Student: The target is a DUF669 domain-containing protein from Faecalibacterium.

Target sequence: MSELNYASALAALDGEFESASAQTGGSGVPAGRYNAILKEAKIVARTGGGIALSVSFIVTEGPYKGRYAFTSYGLSKNGLPFFKGFLQMIQLPLTKLSELEKALPLFPGHMCVIDVRPDRKNPQYTMTYVDRYLGMGNVADYLKPPAQPAAQDDLIPVDEPDDFPFN

Starting nanobody, numbered sequentially: EVQLVESGGGLVQPGGSLRLSCAASGFTFSDYIMSWVRQAPGKGLEWIGRILTEDLYNYNPSLKSLVTISRDNSKNTLYLQMNSLRAEDTATYYCATTYVKTASSGGFDYWGQGTTVTVSS

Backbone model:
Amino acid sequence: MSELNYASALAALDGEFESASAQTGGSGVPAGRYNAILKEAKIVARTGGGIALSVSFIVTEGPYKGRYAFTSYGLSKNGLPFFKGFLQMIQLPLTKLSELEKALPLFPGHMCVIDVRPDRKNPQYTMTYVDRYLGMGNVADYLKPPAQPAAQDDLIPVDEPDDFPFN
Amino acid sequence: EVQLVESGGGLVQPGGSLRLSCAASGFTFSDYIMSWVRQAPGKGLEWIGRILTEDLYNYNPSLKSLVTISRDNSKNTLYLQMNSLRAEDTATYYCATTYVKTASSGGFDYWGQGTTVTVSS
């Protein structure tokens, strides 16, 4: 067994790791079906080219409540029918794709049943599908409470002079 | 100081129409998603819809045929037009706000006090 070369092989991927989309590797839940709330939608660049809408969900109940799951919709000729199906499911009336960025604030709060499945080709990763619409909810009910506001957040980048070359 | 003041509630007969208003002050109105939420007696909150612009909005699908939401940014006012009202539309109606730049954090930043609509013969 050659375990001595893992560090070198991993270092060779640091650049790709930093630039990689987190669309499939960011899920914190095992395979299963979950009630979830849409946290955020972002327009992102894909590693292989093109753009997608990355959608994050927070699980709303059960032992994995508060954990994130992600899905994406390609914003391409082949992907647009699936994206439009998603918009119709959550009943967001986007008629012009050019207005998508302006519409992003209307994505949070949609509650859905999501189906997290192992990827058939690479089962250490999961694929998330949106199965059913449940209506609207309040994302804030599912966010973790703020951390101690007086102590830890006061360690601010202001004391990080190495961030700028003029130091 | 932020204020949201609903008005226009009252008694209306079944089949009637009513227009509710929400007067807003203390924030830049056009930077907020404006929402209507209602609560029938003894029931939980029911989201009616929200509006950012005349072209960007959501409705609760079960209420879409009953209601029209609009806003007038020059008057800092949100409106709810309700038509063909039924007894089950009896509720307290609230307006609420969400800042567009923090919409992914969820919640409503501010709530009005509510206005009561009673649909009864």

Tutor: The structures and binding effects here are all computed estimates, which only experiments could confirm.

Student: What's the binding verdict on Ala103→Gly/Gly106→Ala in the nanobody?

Tutor: Unfavorable: much weaker predicted binding. In the starting binder's CDR3 loop, Ala103 rests against target Pro105, while Gly106 grazes target Asn138, Val139 and Ala140. The variant cannot be placed reliably. Removing one methyl group may cost packing and adding another may strain the loop, but the effects cannot be separated.

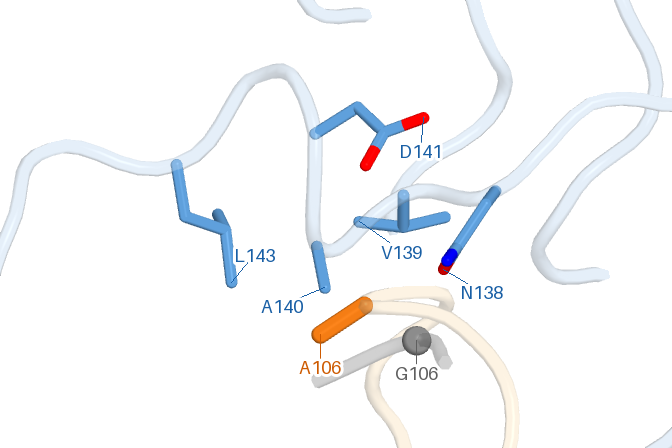
Gly106→Ala overlaid on the earlier pose near target Asn138, Val139 and Ala140, with the old residue gray, the new one orange and the target blue. The close-ups each come from a single predicted structure, whose polar contacts are dashed; only those that persist from model to model count as bonds in the text.

Student: Is the Arg50→Tyr/Ser104→Asn variant a stronger binder?

Tutor: No, it's predicted to be far weaker. Arg50 in CDR2 hydrogen-bonds to the backbone of target Leu106 and Pro108. Ser104 in CDR3 makes a backbone hydrogen bond to target Lys39 and lies against target Glu40. No dependable pose emerges for the variant, so either site could be disrupted.

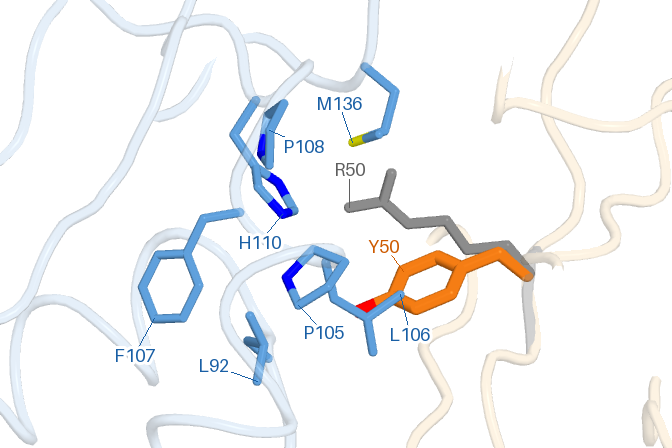
Arg50→Tyr overlaid on the earlier pose, near target Leu106, Pro108 and His110.

Student: Rank Ser104→Asp/Gly107→Ala against the running best: which binds the target more strongly?

Tutor: The running best, still the starting design, by a wide predicted margin. Its Ser104 and Gly107 make backbone hydrogen bonds to target Lys39 and Asn138, respectively. The variant's placement is uncertain. Aspartate might repel target Glu40, or alanine might disfavor a backbone shape that glycine allows.

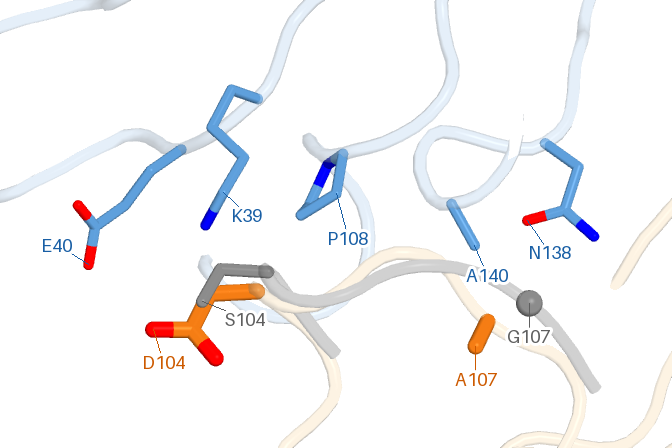
Ser104→Asp/Gly107→Ala with target Lys39, Glu40 and Asn138.

Student: What's the verdict on Asn58→Leu?

Tutor: Unfavorable: binding is expected to fall sharply. Asn58 in CDR2 sits against target His110, and with leucine there is no convincing bound arrangement. Leucine is similar in size but its side chain cannot hydrogen-bond, which suggests that this site prefers a polar group.

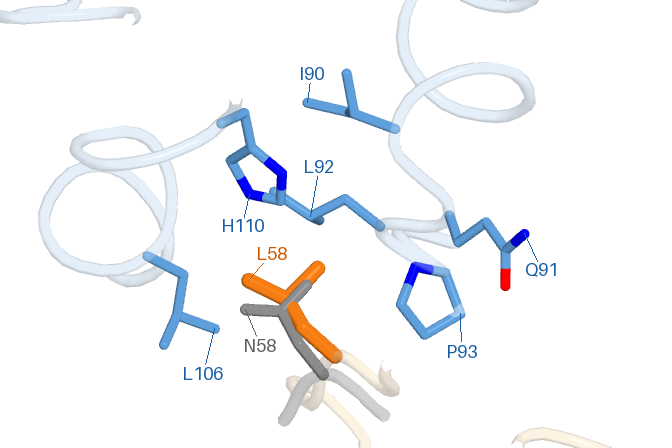
Asn58→Leu with target Gln91, Leu106 and His110.

Student: Is Tyr99→Ser/Ser105→Ala a stronger binder?

Tutor: No, it's modelled as much weaker, with no trustworthy pose. In CDR3, Tyr99 has no lasting target contact, and Ser105 only brushes target Lys39, Val139, Ala140 and Leu143. Such light contacts don't explain the loss.

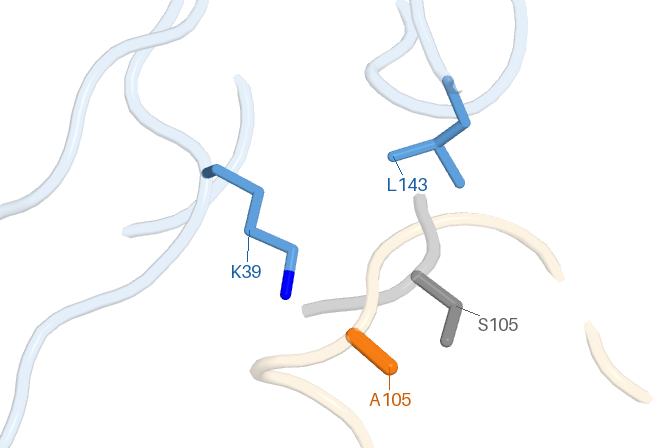
Ser105→Ala with target Lys39 and Leu143.

Student: Which binds more strongly, Asn58→Gln/Val100→Ile or the running best?

Tutor: The variant appears far stronger in the predictions and becomes the running best. Where binder Asn58 simply leaned on target His110, Gln58 hydrogen-bonds to it and to the backbone of target Ile90 and Leu106, while packing against target Gln91, Leu92 and Leu106. One extra methylene seems to bring the amide within reach. In CDR3, Ile100 meets target Pro105 as valine did, and binder Leu52 gains contact with target Lys102. The new bonds are suggestive, but either substitution could contribute.

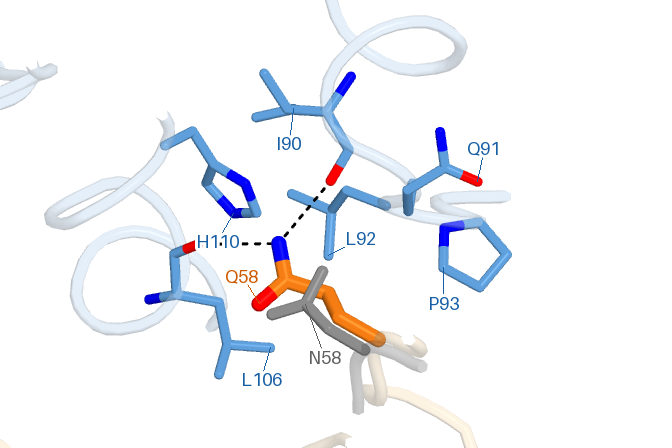
Asn58→Gln with target Ile90, Gln91, Leu92, Leu106 and His110.

Student: What's the binding verdict on Ile33→Leu/Gly106→Lys?

Tutor: Unfavorable: weaker computed binding. Ile33 in CDR1 covers target Pro105 and Leu106, but the differently branched leucine keeps only Leu106. Binder Lys106 merely skims target Ala140. The binder also loses Leu52's packing with target Lys102, Gln58's with target Gln91, and Gly107's bond to target Asn138, so the disturbance seems to spread.

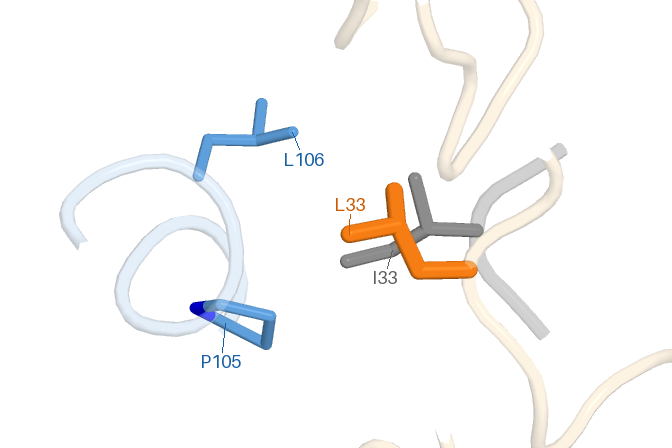
Ile33→Leu with target Pro105 and Leu106.

Student: Is the Tyr99→His/Ser105→Glu variant a stronger binder?

Tutor: Yes, it's predicted to be stronger, and both substitutions carry forward. The contacts don't show why: binder position 99 still has no consistent partner, and Glu105 brushes target Val139, Ala140 and Leu143 as serine did. Attraction between glutamate and nearby target Lys39 is conceivable, as is an effect of histidine on loop shape.

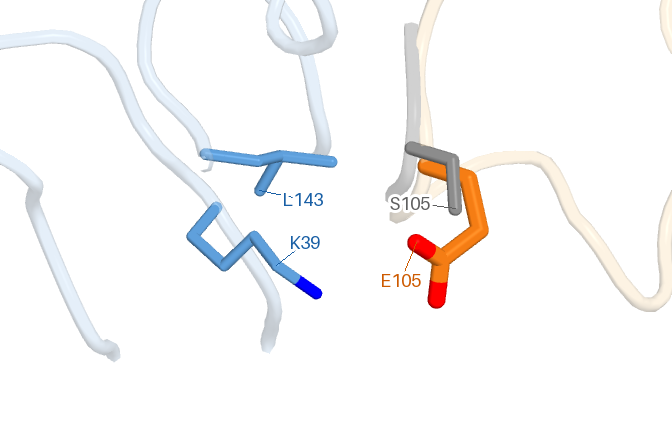
Ser105→Glu near target Lys39 and Leu143, with the old binder overlaid on the new pose.

Student: How does Ile33→Val/Arg50→Trp rank against the running best?

Tutor: The running best is expected to bind far more strongly, and the variant finds no reliable pose. Binder Arg50 now hydrogen-bonds to target His110 as well as the target backbone, a network that bulky tryptophan probably cannot reproduce. Valine also shortens the side chain facing target Pro105 and Leu106, so both may matter.

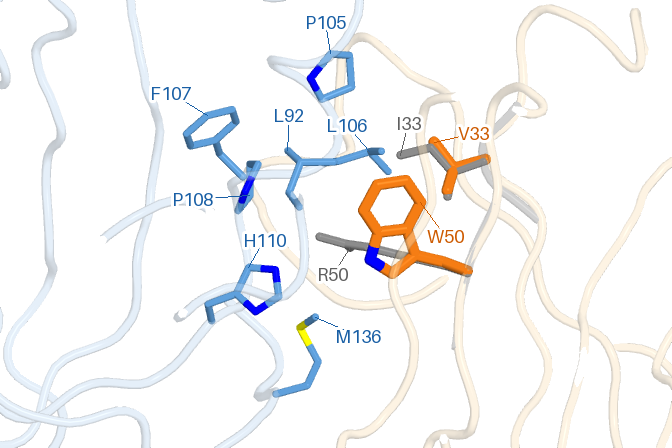
Ile33→Val/Arg50→Trp overlaid on the earlier pose, near target Pro105, Leu106, Pro108 and His110.

Student: What's the verdict on Ser104→Ala?

Tutor: Unfavorable: much weaker predicted binding. Alanine keeps the backbone bond to target Lys39 and the packing with target Glu40. Farther away, though, binder Arg50 loses its bond to target His110, and binder Gln58 loses its bond to target Ile90 and its contact with target Gln91. The serine hydroxyl may help shape CDR3 so that the rest of the binder seats well.

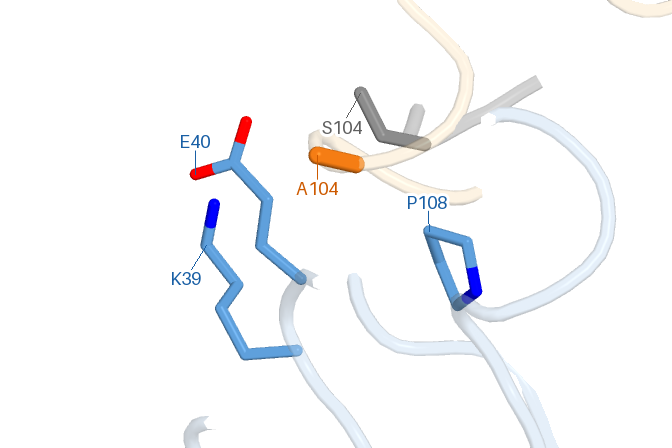
Ser104→Ala with target Lys39, Glu40 and Pro108.

Student: Is Ile100→Leu a stronger binder?

Tutor: No, it's computed to be weaker. Both side chains lie against target Pro105, so the contacts offer no clear explanation. Branching next to the backbone, as in isoleucine and the original valine, may suit this loop better.

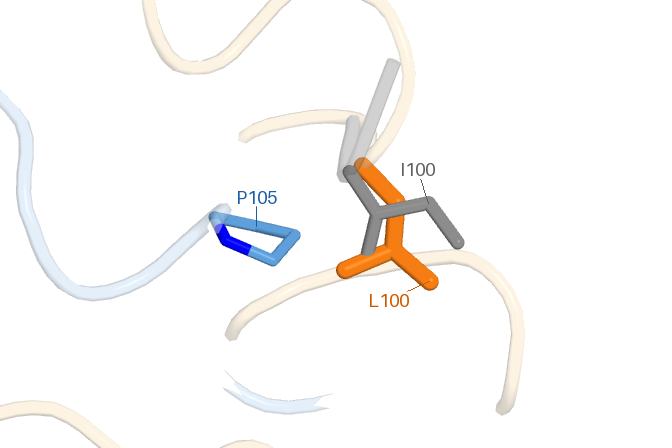
Ile100→Leu with target Pro105.

Student: Rank Thr53→Gln/Gln58→Tyr against the running best.

Tutor: The running best binds much more strongly in the model. Binder Tyr58 packs against target Gln91, His110 and Met136 and hydrogen-bonds to target Tyr133, but gives up glutamine's bonds to target Ile90, Leu106 and His110. Also in CDR2, Gln53 grazes target Glu99 and Lys102, where threonine grazed just the lysine. Binder Tyr57 gains contact with target Pro93, while binder Arg50 loses its His110 bond. The new contacts apparently cannot replace the old network, though neither substitution is tested alone.

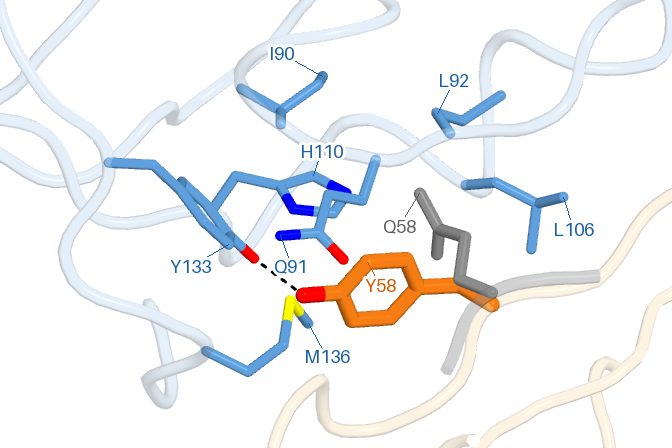
Gln58→Tyr with target Gln91, His110, Tyr133 and Met136.

Student: What's the binding verdict on Arg50→Tyr alone?

Tutor: Unfavorable: far weaker predicted binding, with no credible pose. This substitution is damaging even with binder Ser104 intact. A rigid ring with one hydroxyl probably cannot match arginine's ability to donate hydrogen bonds to the backbone of both target Leu106 and Pro108.

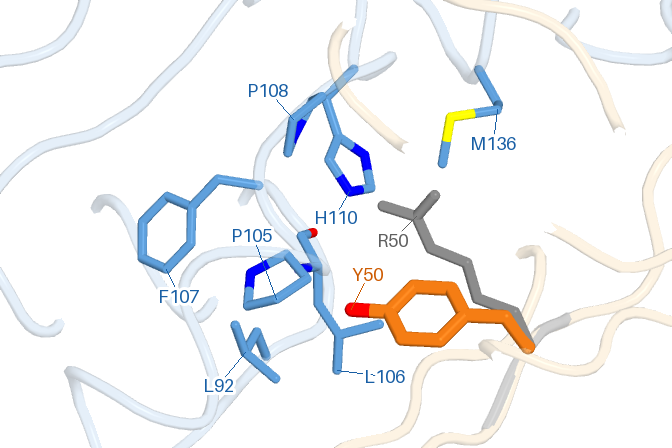
Arg50→Tyr overlaid on the earlier pose, beside target Leu106, Pro108 and His110.

Student: Is the Arg50→Ser/Glu105→Asp variant a stronger binder?

Tutor: No, it's expected to be much weaker, and its position on the target is unresolved. Serine is probably too short to reach arginine's partners, while aspartate shortens a side chain that only skims the target. Losing arginine is a plausible cause, but this trial doesn't isolate it.

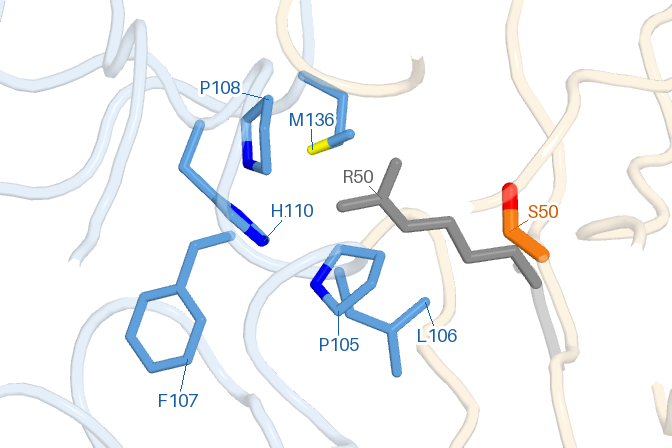
Arg50→Ser with target Leu106, Pro108 and His110.

Student: Which binds more strongly, Glu105→Ala or the running best?

Tutor: The running best, by a large computed margin. Alanine keeps the light contacts with target Val139, Ala140 and Leu143, yet the binder shifts. Its Arg50 loses the bond to target His110, and its Gln58 lets go of target Ile90 and Gln91. Glutamate's charge or length may therefore help orient the binder without close packing.

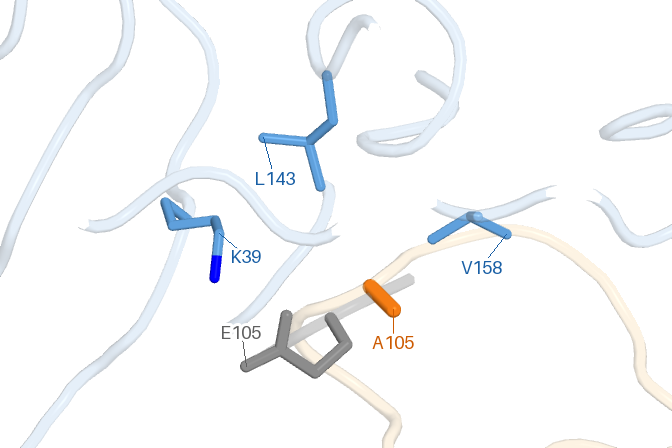
Glu105→Ala with target Lys39, Leu143 and Val158.

Student: What's the verdict on Gln58→Ala?

Tutor: Unfavorable: much weaker modelled binding. Glutamine's hydrogen bonds and packing vanish, leaving a faint touch on target His110. Binder Tyr57, Pro61 and Lys64 gain contacts with target Pro93, Gly135 and Gln91, respectively, but these don't compensate. This single substitution supports a major role for the glutamine side chain.

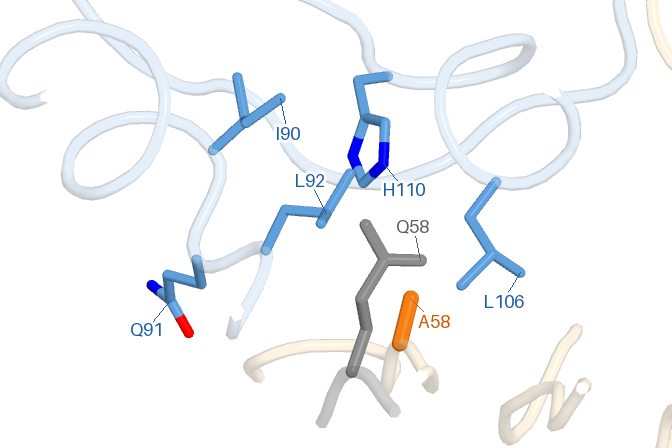
Gln58→Ala with target Ile90, Leu106 and His110.

Student: Is Phe108→Tyr a stronger binder?

Tutor: Yes, it's predicted to be stronger and becomes the running best. Neither ring at this CDR3 position keeps a steady hold on the target, and binder Arg50 even loses its bond to target His110, so the contacts don't explain the gain. The added hydroxyl might influence the loop's conformation.

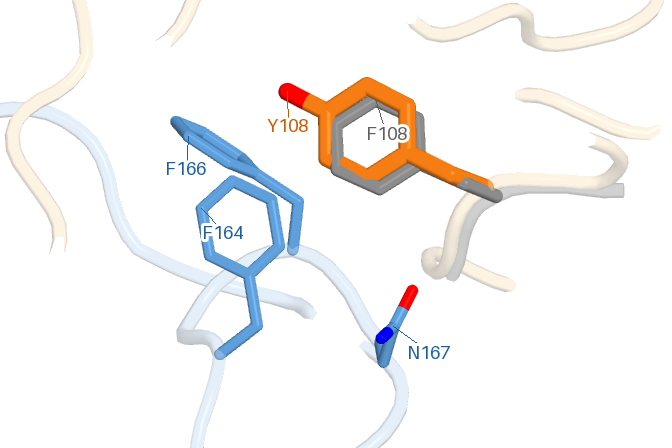
Phe108→Tyr with target Phe164, Phe166 and Asn167.

Student: Which design is best overall?

Tutor: The one carrying Asn58→Gln/Tyr99→His/Val100→Ile/Ser105→Glu/Phe108→Tyr. It is predicted to bind far more strongly than the start, and its interface is modelled with confidence.

Final sequence: EVQLVESGGGLVQPGGSLRLSCAASGFTFSDYIMSWVRQAPGKGLEWIGRILTEDLYQYNPSLKSLVTISRDNSKNTLYLQMNSLRAEDTATYYCATTHIKTASEGGYDYWGQGTTVTVSS

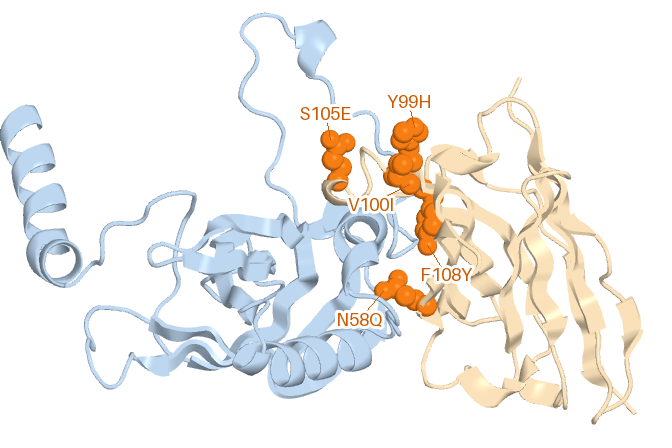
The whole final complex, with the target pale blue, the binder pale orange and the side chains that differ from the start as orange spheres.

Student: What does this target want from a binder?

Tutor: The predictions favor long polar side chains in CDR2 that reach the target's backbone: Arg50 for target Leu106 and Pro108, and Gln58 for target Ile90 and Leu106, with a further bond to target His110. Nonpolar packing surrounds them. Binder Ile33, Ile100 and Ala103 gather on target Pro105, binder Leu52 and Leu56 meet target Lys102, and binder Trp47 and Tyr57 rest on target Met136 and Pro93, respectively.

In CDR3, they favor keeping Ser104 and Gly107, with their backbone bonds to target Lys39 and Asn138, along with Glu105 and Tyr108 despite little direct contact. The separate value of binder His99 is unknown.

They argue against tyrosine at binder position 50, leucine or alanine at 58, leucine at 100, and alanine at 104 or 105. Tryptophan or serine at 50, tyrosine at 58, and replacements for Ile33, Gly106 or Gly107 also look risky, though that evidence comes only from paired substitutions.